# Substitutions in a nanobody against a putative Se/S carrier protein-like domain

A surface that mixes charged and greasy side chains poses two chemical problems at once. Nonpolar groups need a close fit to exclude water, while charged groups need partners that repay the water they lose. This site, on a putative Se/S carrier protein-like domain-containing protein from Bacillota, has such a mixture: lysines and an arginine lie beside hydrophobic strand residues, with an aspartate on a neighboring helix.

All structures and binding outcomes described here were computed, not measured in a laboratory.

Target sequence: MKEKQFGVITFKSTHYAIKGDLIFKEHNINYRTIPTPREITRSCGLAIKFDLEDTDLVRDIIEKNQLTVEGIFKLIKDDQGYKAEKLN

Starting nanobody sequence: QVQLVESGGGLVQPGGSLRLSCAASGISFSIVDVGWYRQAPGKQRELVARSSFTGRTDYADSVKGRFTISRDNDKSTVYLQMNSLKPEDTAVYYCNILVPTVDDDDEYESWGQGTQVTVSS

Computed backbone of the complex, before any changes:
Amino acid sequence: MKEKQFGVITFKSTHYAIKGDLIFKEHNINYRTIPTPREITRSCGLAIKFDLEDTDLVRDIIEKNQLTVEGIFKLIKDDQGYKAEKLN
Amino acid sequence: QVQLVESGGGLVQPGGSLRLSCAASGISFSIVDVGWYRQAPGKQRELVARSSFTGRTDYADSVKGRFTISRDNDKSTVYLQMNSLKPEDTAVYYCNILVPTVDDDDEYESWGQGTQVTVSS
């Protein structure tokens, strides 16, 4: 079985998620705004996915643009579904 | 199972207006990107208008200022208001939805059957 892994940024509200989308659009990283994965609870309905290899760059972008985020997660996909692990 | 049903097409004279509707069933509309594409005989299908679930819209240059995409998430319906129609707008118009996911390989895309728009004097 092949295991896939993804980075996910979560937000307290859709307002902050939309700001995140605008900020990351101006940076040269692979990202996409997605519905928040069900495995991540107590978050708004929008999240941003990114490649885990870019985690340090993503943290730098968040900090330098003063983007308010709720959390940064690693999602692991295998043959039984998704599991979420908070990064910080 | 997601189903998309377009309506509102027809025959209209140049300068006229039509409003296309696309009703979706089997999916929550608040987390989907929606759009309208068109295909004229002998041509490839092309983007006309797209509305992302983040609130952004995008239009083909040939329709900017004349067409307006809108959506009603409560009714799971997307609309295309087409004004100042020209003969070159003649095509089959298709409704499209895309559900992004964390894994791009799992993205779900669905198309309607299409509705004919004919602009002829």
């Amino acid at each position: 079985m092949k295991e896939k892994q993804f980075g996910v940024i979560t937000f307290k509200s859709t307002h902050y998620a939309i700001k995140g989308d605008l900020i990351f659009k101006e940076h040269n990283i692979n990202y996409r705004t997605i519905p928040t994965p069900r495995e991540i609870t107590r978050s708004c309905g929008l999240a941003i996915k990114f490649d885990l290899e870019d985690t340090d760059l993503v943290r730098d972008i968040i900090e330098k643009n003063q983007l308010t985020v709720e959390g940064i997660f690693k999602l692991i996909k295998d043959d039984q579904g998704y599991k979420a692990e908070k990064l910080n | 199972q997601v189903q998309l049903v377009e309506s509102g097409g027809g025959l209209v004279q140049p300068g006229g207006s039509l409003r296309l509707s696309c009703a979706a069933s089997g999916i929550s509309f608040s987390i989907v990107d929606v759009g309208w594409y068109r295909q004229a005989p002998g041509k490839q299908r092309e983007l006309v208008a797209r509305s992302s679930f983040t609130g952004r819209t995008d239009y083909a240059d040939s329709v900017k200022g004349r067409f307006t995409i809108s959506r009603d998430n409560d009714k799971s319906t997307v609309y295309l208001q087409m004004n100042s129609l020209k003969p070159e707008d003649t095509a089959v118009y298709y409704c499209n939805i895309l559900v992004p996911t964390v894994d791009d390989d799992d993205e779900y895309e669905s198309w309607g059957q299409g509705t004919q728009v004919t602009v002829s004097s």

Numbering is sequential along each chain and follows no antibody scheme. In the starting model, the nanobody's CDR1 touched target P35, and CDR2 reached from T33, I34 and L46 to the helix bearing D21 and K25. CDR3 set V102 among largely nonpolar side chains, followed by an acidic run, D103 to E107, facing target K4, R32, K49 and K77.

Each mutant was compared with its parent, the best design up to that point. Substitutions are always in the nanobody.

## R56W/P100T/T101Y

This mutant was predicted to bind worse than the starting design. In the parent, R56 of CDR2 formed a salt bridge with target D21, while in CDR3, P100 rested against target R32 and T101 only grazed I34 and K49. The mutant had no reliable pose. Losing the ion pair, loosening the proline-constrained backbone or adding aromatic bulk could each have contributed.

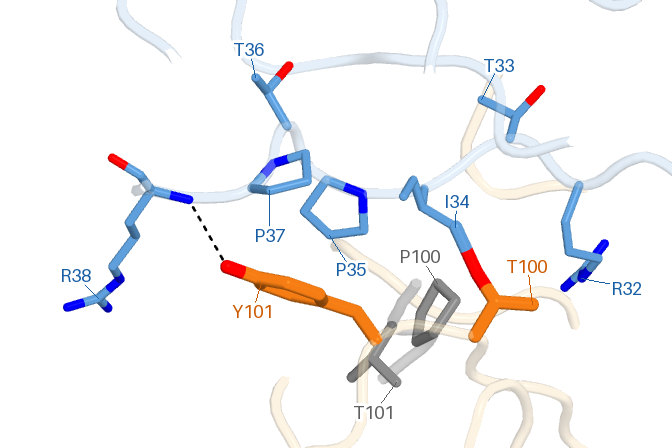
P100T and T101Y near target R32 to R38, with old side chains gray, new ones orange and target residues blue. These views use one predicted model apiece and draw its polar contacts as dashes; the description keeps to bonds found in a majority of the models.

## D106G

The calculation disfavored D106G. The CDR3 aspartate had paired with target K77, and with glycine there the complex could not be modelled confidently. Glycine removes the carboxylate and frees the backbone, so either the lost salt bridge or a floppier loop may explain the result.

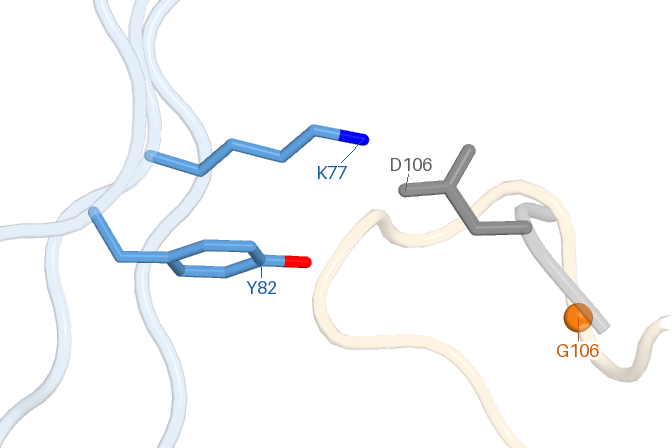
D106G laid onto the parent's pose, with target K77 and Y82.

## I31A/R56W/D106Q

Predicted binding was weaker for this combination. It shortened I31, the CDR1 contact with target P35, and removed the charges that paired R56 with target D21 and D106 with target K77. No dependable pose emerged. Neutralizing position 106 fit the glycine result, but the individual costs could not be separated.

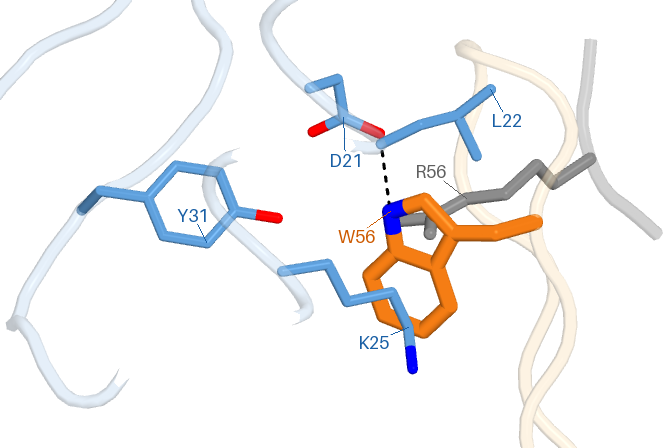
R56W with target D21, L22, K25 and Y31.

## E107D

E107D gave a predicted gain and became the parent. The shorter acid kept its salt bridge with target R32, and nanobody T101 gained a backbone hydrogen bond to the same arginine. Meanwhile, target K49 lost its hydrogen bond with the V102 backbone and its salt bridge with D104. Removing a methylene may have settled CDR3 more favorably around R32.

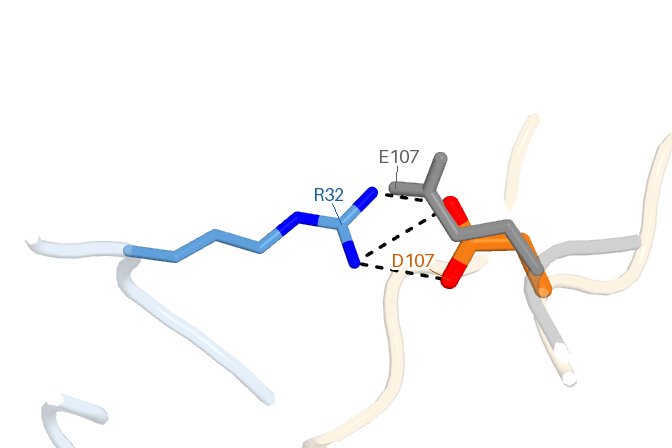
E107D with target R32.

## V102D/D104N/D106N

This mutant showed a large predicted loss. V102 had nestled among target F6, I34, K49, L75 and Y82. D104 had paired with target R32, and D106 had paired with K77 while hydrogen-bonding to Y82. The new arrangement was uncertain. Placing a carboxylate in valine's greasy surroundings was probably costly, although the two amides also removed salt bridges.

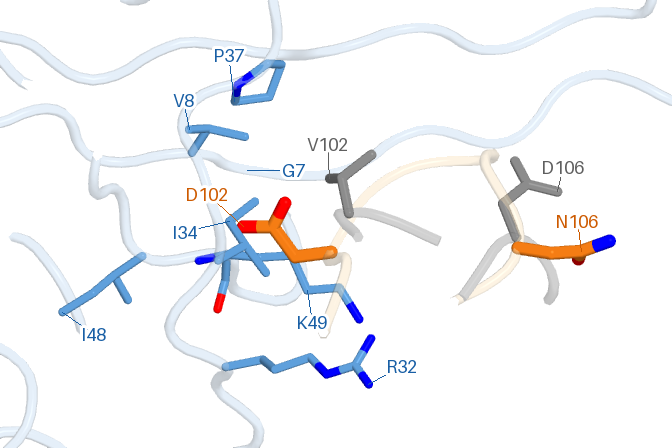
V102D and D106N laid onto the parent's pose, with target residues including V8, R32, I34 and K49.

## T54R

Predicted affinity was essentially unchanged by T54R, and it was not kept. Threonine in CDR2 had lain against target T33. Arginine instead paired with target D21, close to the like charge of K25, while nanobody R56 lost its own bridge to D21. CDR1 gained packing on target T33, P35 and L46, but F53 lost touch with I34 and L46. The mutant seems to have traded contacts evenly.

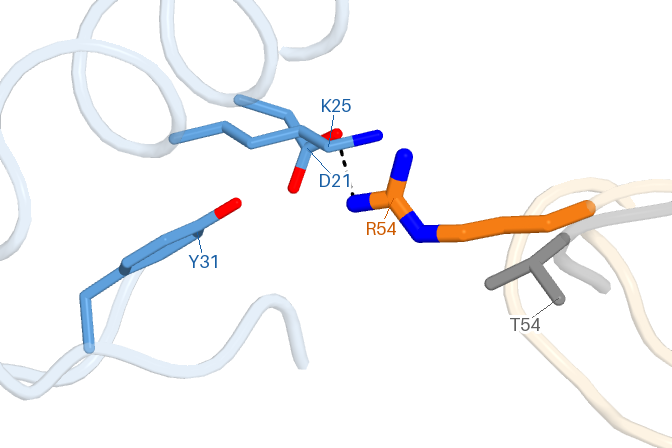
T54R with target D21, K25 and Y31, the old binder laid onto the new pose.

## S28N/D104Q/D105E

This mutant was predicted to bind better, and all three substitutions were carried forward. Position 28 in CDR1 had no persistent target contact before or after. Q104 lay against target R32 where aspartate had formed a salt bridge, and E105 preserved the pairing with target K4. Nanobody P100 gained contact with target P35, while D103 stopped packing against K4.

Thinning the acidic run may have eased repulsion within CDR3, but no single substitution could be credited. Evidently, the charge at 104 was dispensable in this setting.

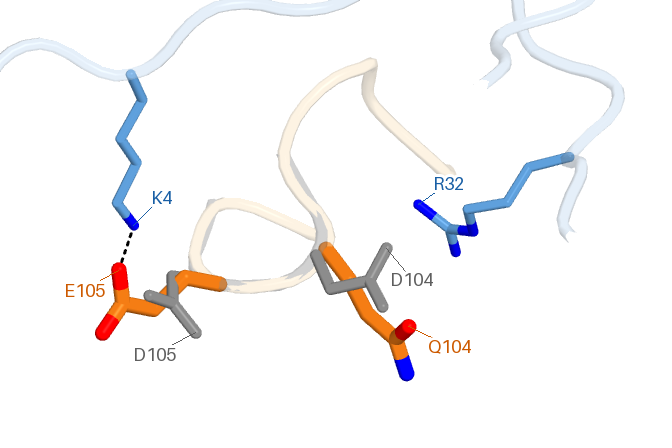
D104Q and D105E with target R32 and K4.

## R56N/V102A/D103L

Predicted affinity decreased sharply, and no pose could be trusted. R56 had paired with target D21, V102 had occupied the hydrophobic patch, and D103 had bridged target K4 and K77 while touching F6. Alanine would fill less of the patch, and neither asparagine nor leucine can form an ion pair. Any of these changes might have mattered.

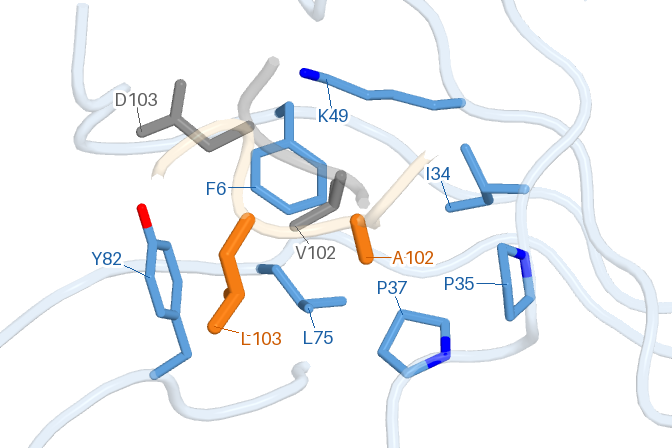
V102A and D103L with target residues including F6, I34, K49, L75 and Y82.

## Q104T/E105Q/D107Y

The calculation strongly disfavored this CDR3 mutant. In the parent, Q104 touched target R32, E105 paired with K4 and D107 paired with R32. The mutant could not be placed with confidence. Stripping two acids from a loop that faced basic residues is a plausible cause, though tyrosine's bulk or threonine's branching could also have interfered.

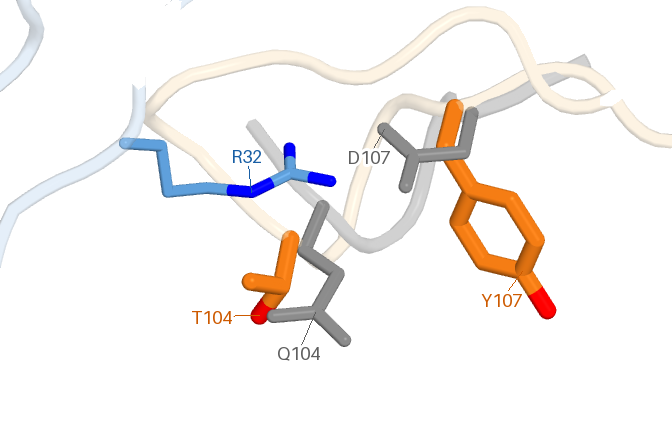
Q104T and D107Y laid onto the parent's pose, with target R32.

## F53L

F53L produced a large predicted gain and became the new parent. Phenylalanine in CDR2 had contacted target T33, I34 and L46. Leucine retained these and added P35, while neighboring T54 gained a hydrogen bond to target D21. A smaller, branched side chain probably fit this surface better than a flat ring, letting CDR2 sit more snugly.

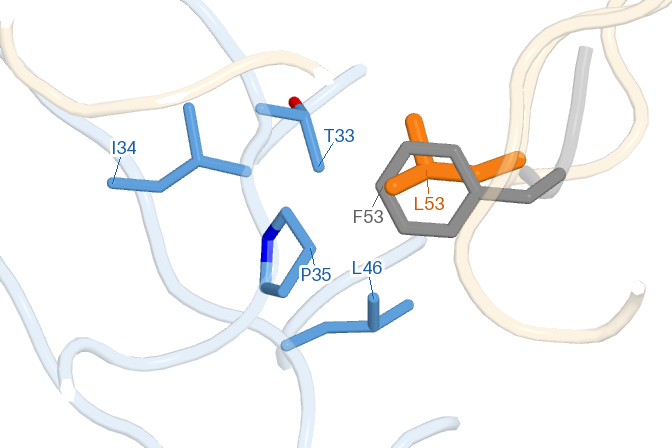
F53L with target T33, I34, P35 and L46.

## I31L

I31L left predicted binding about the same, so isoleucine stayed. Leucine maintained the CDR1 contact with target P35 and also reached G45. This position appeared to accept either aliphatic isomer, and the extra contact brought no evident benefit.

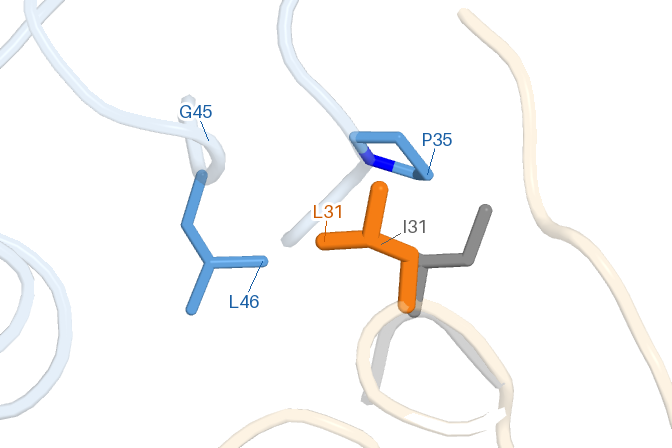
I31L with target P35, G45 and L46.

## D103N/D106S/D107L

Predicted binding was much weaker for this mutant, whose pose remained unresolved. The parent's D103 had paired with target K4 and K77, D106 with K77, and D107 with R32. Asparagine and serine can still hydrogen-bond, but none of the replacements is charged. The result suggested that these acids mattered as a group, without ranking them.

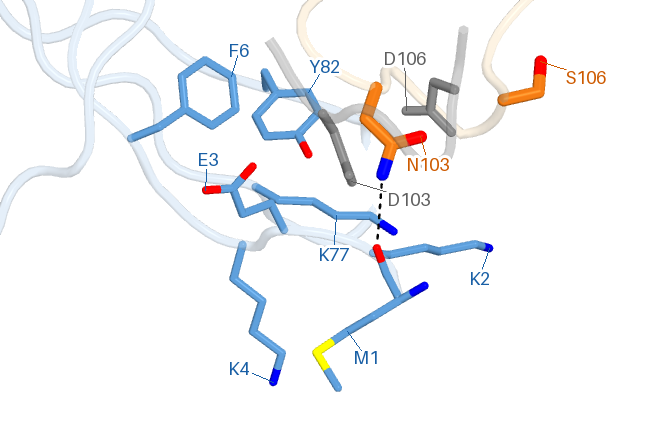
D103N and D106S with target residues including K4, F6, K77 and Y82.

## I31L/L53Y/L98R

This mutant was predicted to bind far worse, and modelling gave no convincing complex. I31 had touched target P35, L53 had fitted against T33, I34, P35 and L46, and L98 in CDR3 had only brushed R32. Since I31L alone was tolerated, suspicion fell on the ring at 53 and on the positive charge introduced near target R32.

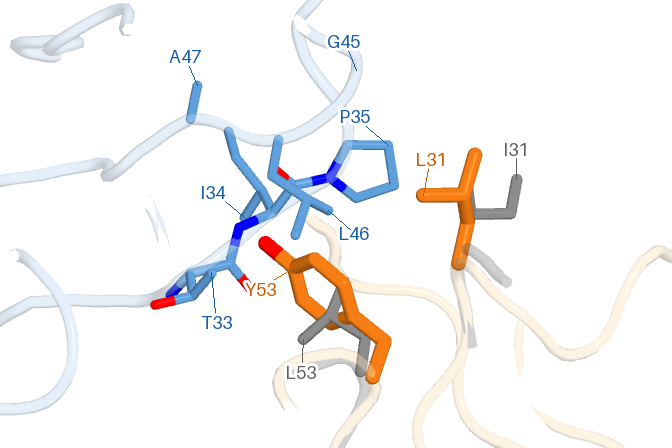
L53Y and I31L laid onto the parent's pose, with target T33 to P35 and G45 to A47.

## T101L

T101L made no appreciable difference to predicted affinity and was not retained. The hydrogen bond to target R32 persisted, and nanobody D103 gained packing against target K77. Because position 101 made its bond through the backbone, the choice between these side chains probably mattered little.

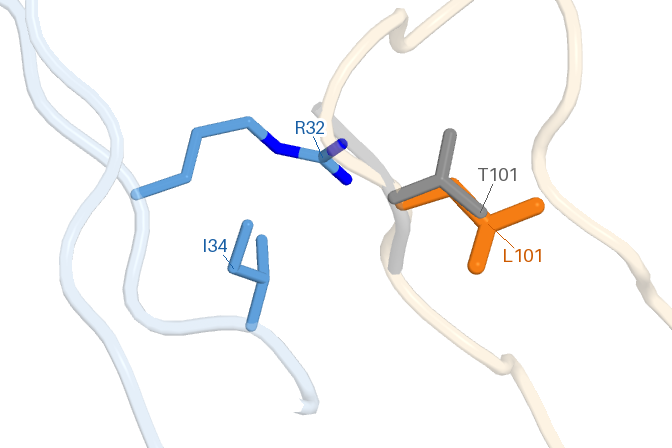
T101L with target R32 and I34.

## T54H

T54H brought a predicted loss. Like threonine, histidine hydrogen-bonded to target D21 and lay against D21 and T33, but nanobody L53 lost contact with target I34. The ring may have nudged its neighbor out of place. Size alone was an incomplete explanation, since flexible arginine had been tolerated in an earlier parent.

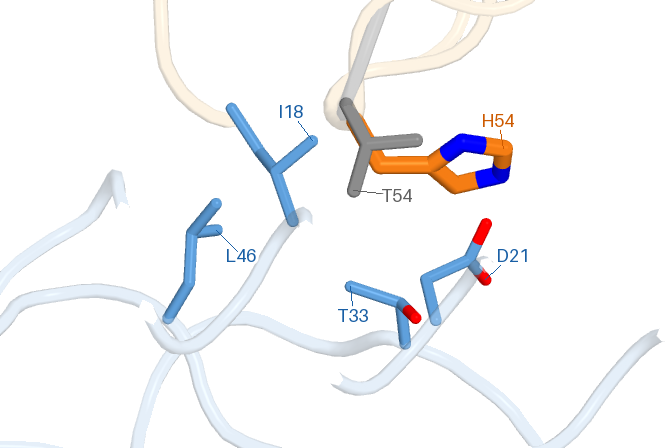
T54H with target I18, D21, T33 and L46.

## L53Y

On its own, L53Y greatly decreased predicted affinity. Tyrosine hydrogen-bonded to the backbone of target T33 and I34 and still touched T33 and L46. However, it gave up leucine's packing against I34 and P35, and nanobody T54 lost its hydrogen bond to target D21. As with phenylalanine, a ring appeared to fit less well than leucine, and the new hydrogen bonds did not compensate. This substitution could by itself account for the I31L/L53Y/L98R result.

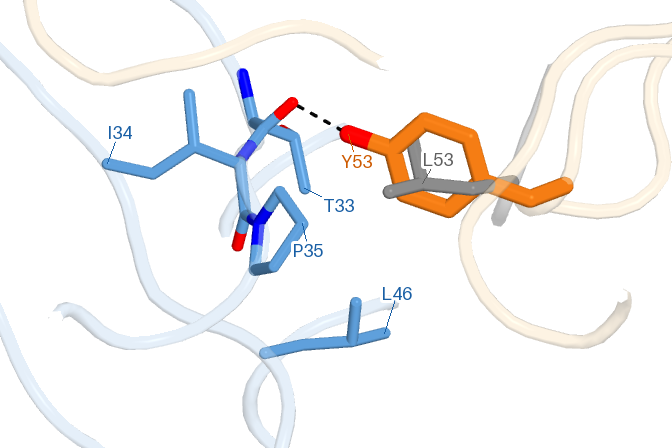
L53Y with target T33, I34, P35 and L46.

## S30K

The calculation was indifferent to S30K, and the parent stood. Neither serine nor lysine at this CDR1 position made lasting contact with the target, so the added charge presumably stayed in solvent.

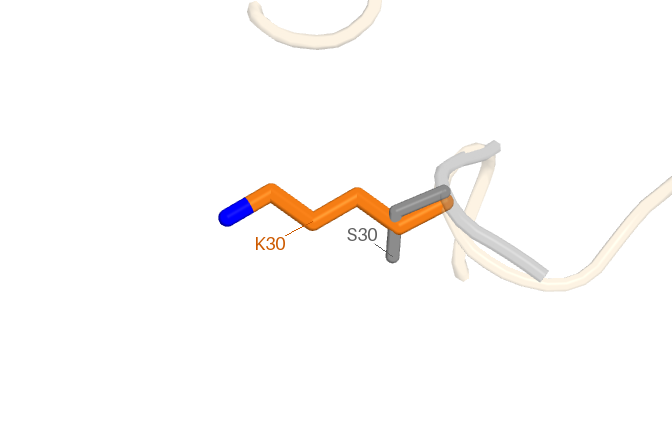
S30K, with no target residue close enough to be drawn.

## T57I

Predicted binding held roughly level with T57I, which was not adopted. Although adjacent to R56 in CDR2, position 57 did not steadily engage the target with either side chain. The added hydrophobic surface apparently had nothing to cover.

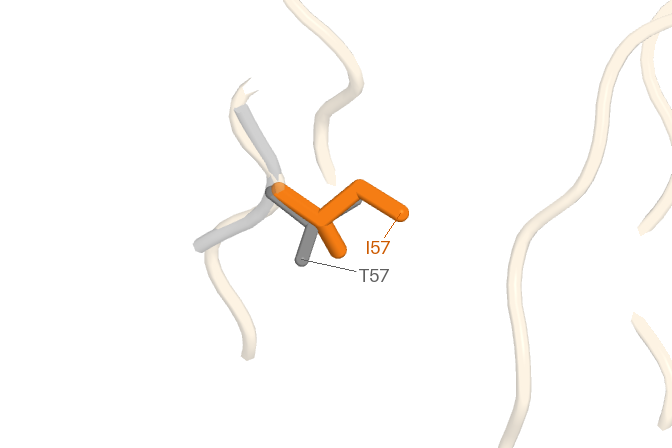
T57I, with no target residue near enough to be shown.

## The final design

The best design overall was the F53L mutant, which carried S28N/F53L/D104Q/D105E/E107D relative to the start. It was predicted to bind far better than the starting nanobody, with a confidently modelled interface.

Final nanobody sequence: QVQLVESGGGLVQPGGSLRLSCAASGINFSIVDVGWYRQAPGKQRELVARSSLTGRTDYADSVKGRFTISRDNDKSTVYLQMNSLKPEDTAVYYCNILVPTVDQEDDYESWGQGTQVTVSS

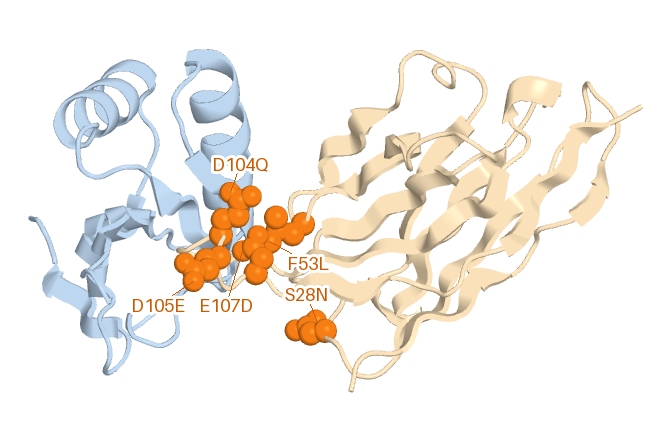
The final complex, with the target pale blue, the nanobody pale orange and side chains that differ from the start as orange spheres.

## What this target wants from a binder

The predictions favored closely fitted aliphatic side chains on the nonpolar surfaces. The clearest case was leucine at nanobody position 53, against target T33, I34, P35 and L46. Isoleucine or leucine at 31 covered target P35, with P100 also touching I34 and P35. V102 occupied the patch around target F6, I34, L75 and Y82, although it was only ever changed alongside other residues.

Around these contacts, the predictions favored complementary charge: D103, E105 and D106 facing target K4 and K77, and aspartate in preference to glutamate at 107, facing R32. Neutral glutamine served at 104, and position 101 contributed through its backbone. On the helix side, T54 and R56 supplied a hydrogen bond and a positive charge to target D21.

The calculations argued against aromatic rings at 53, histidine at 54 and glycine at 106. They also disfavored every combination that replaced R56 or V102 or neutralized several CDR3 acids. Additional contacts were not enough to improve predicted binding, and the gains came from conservative changes that refined the existing fit.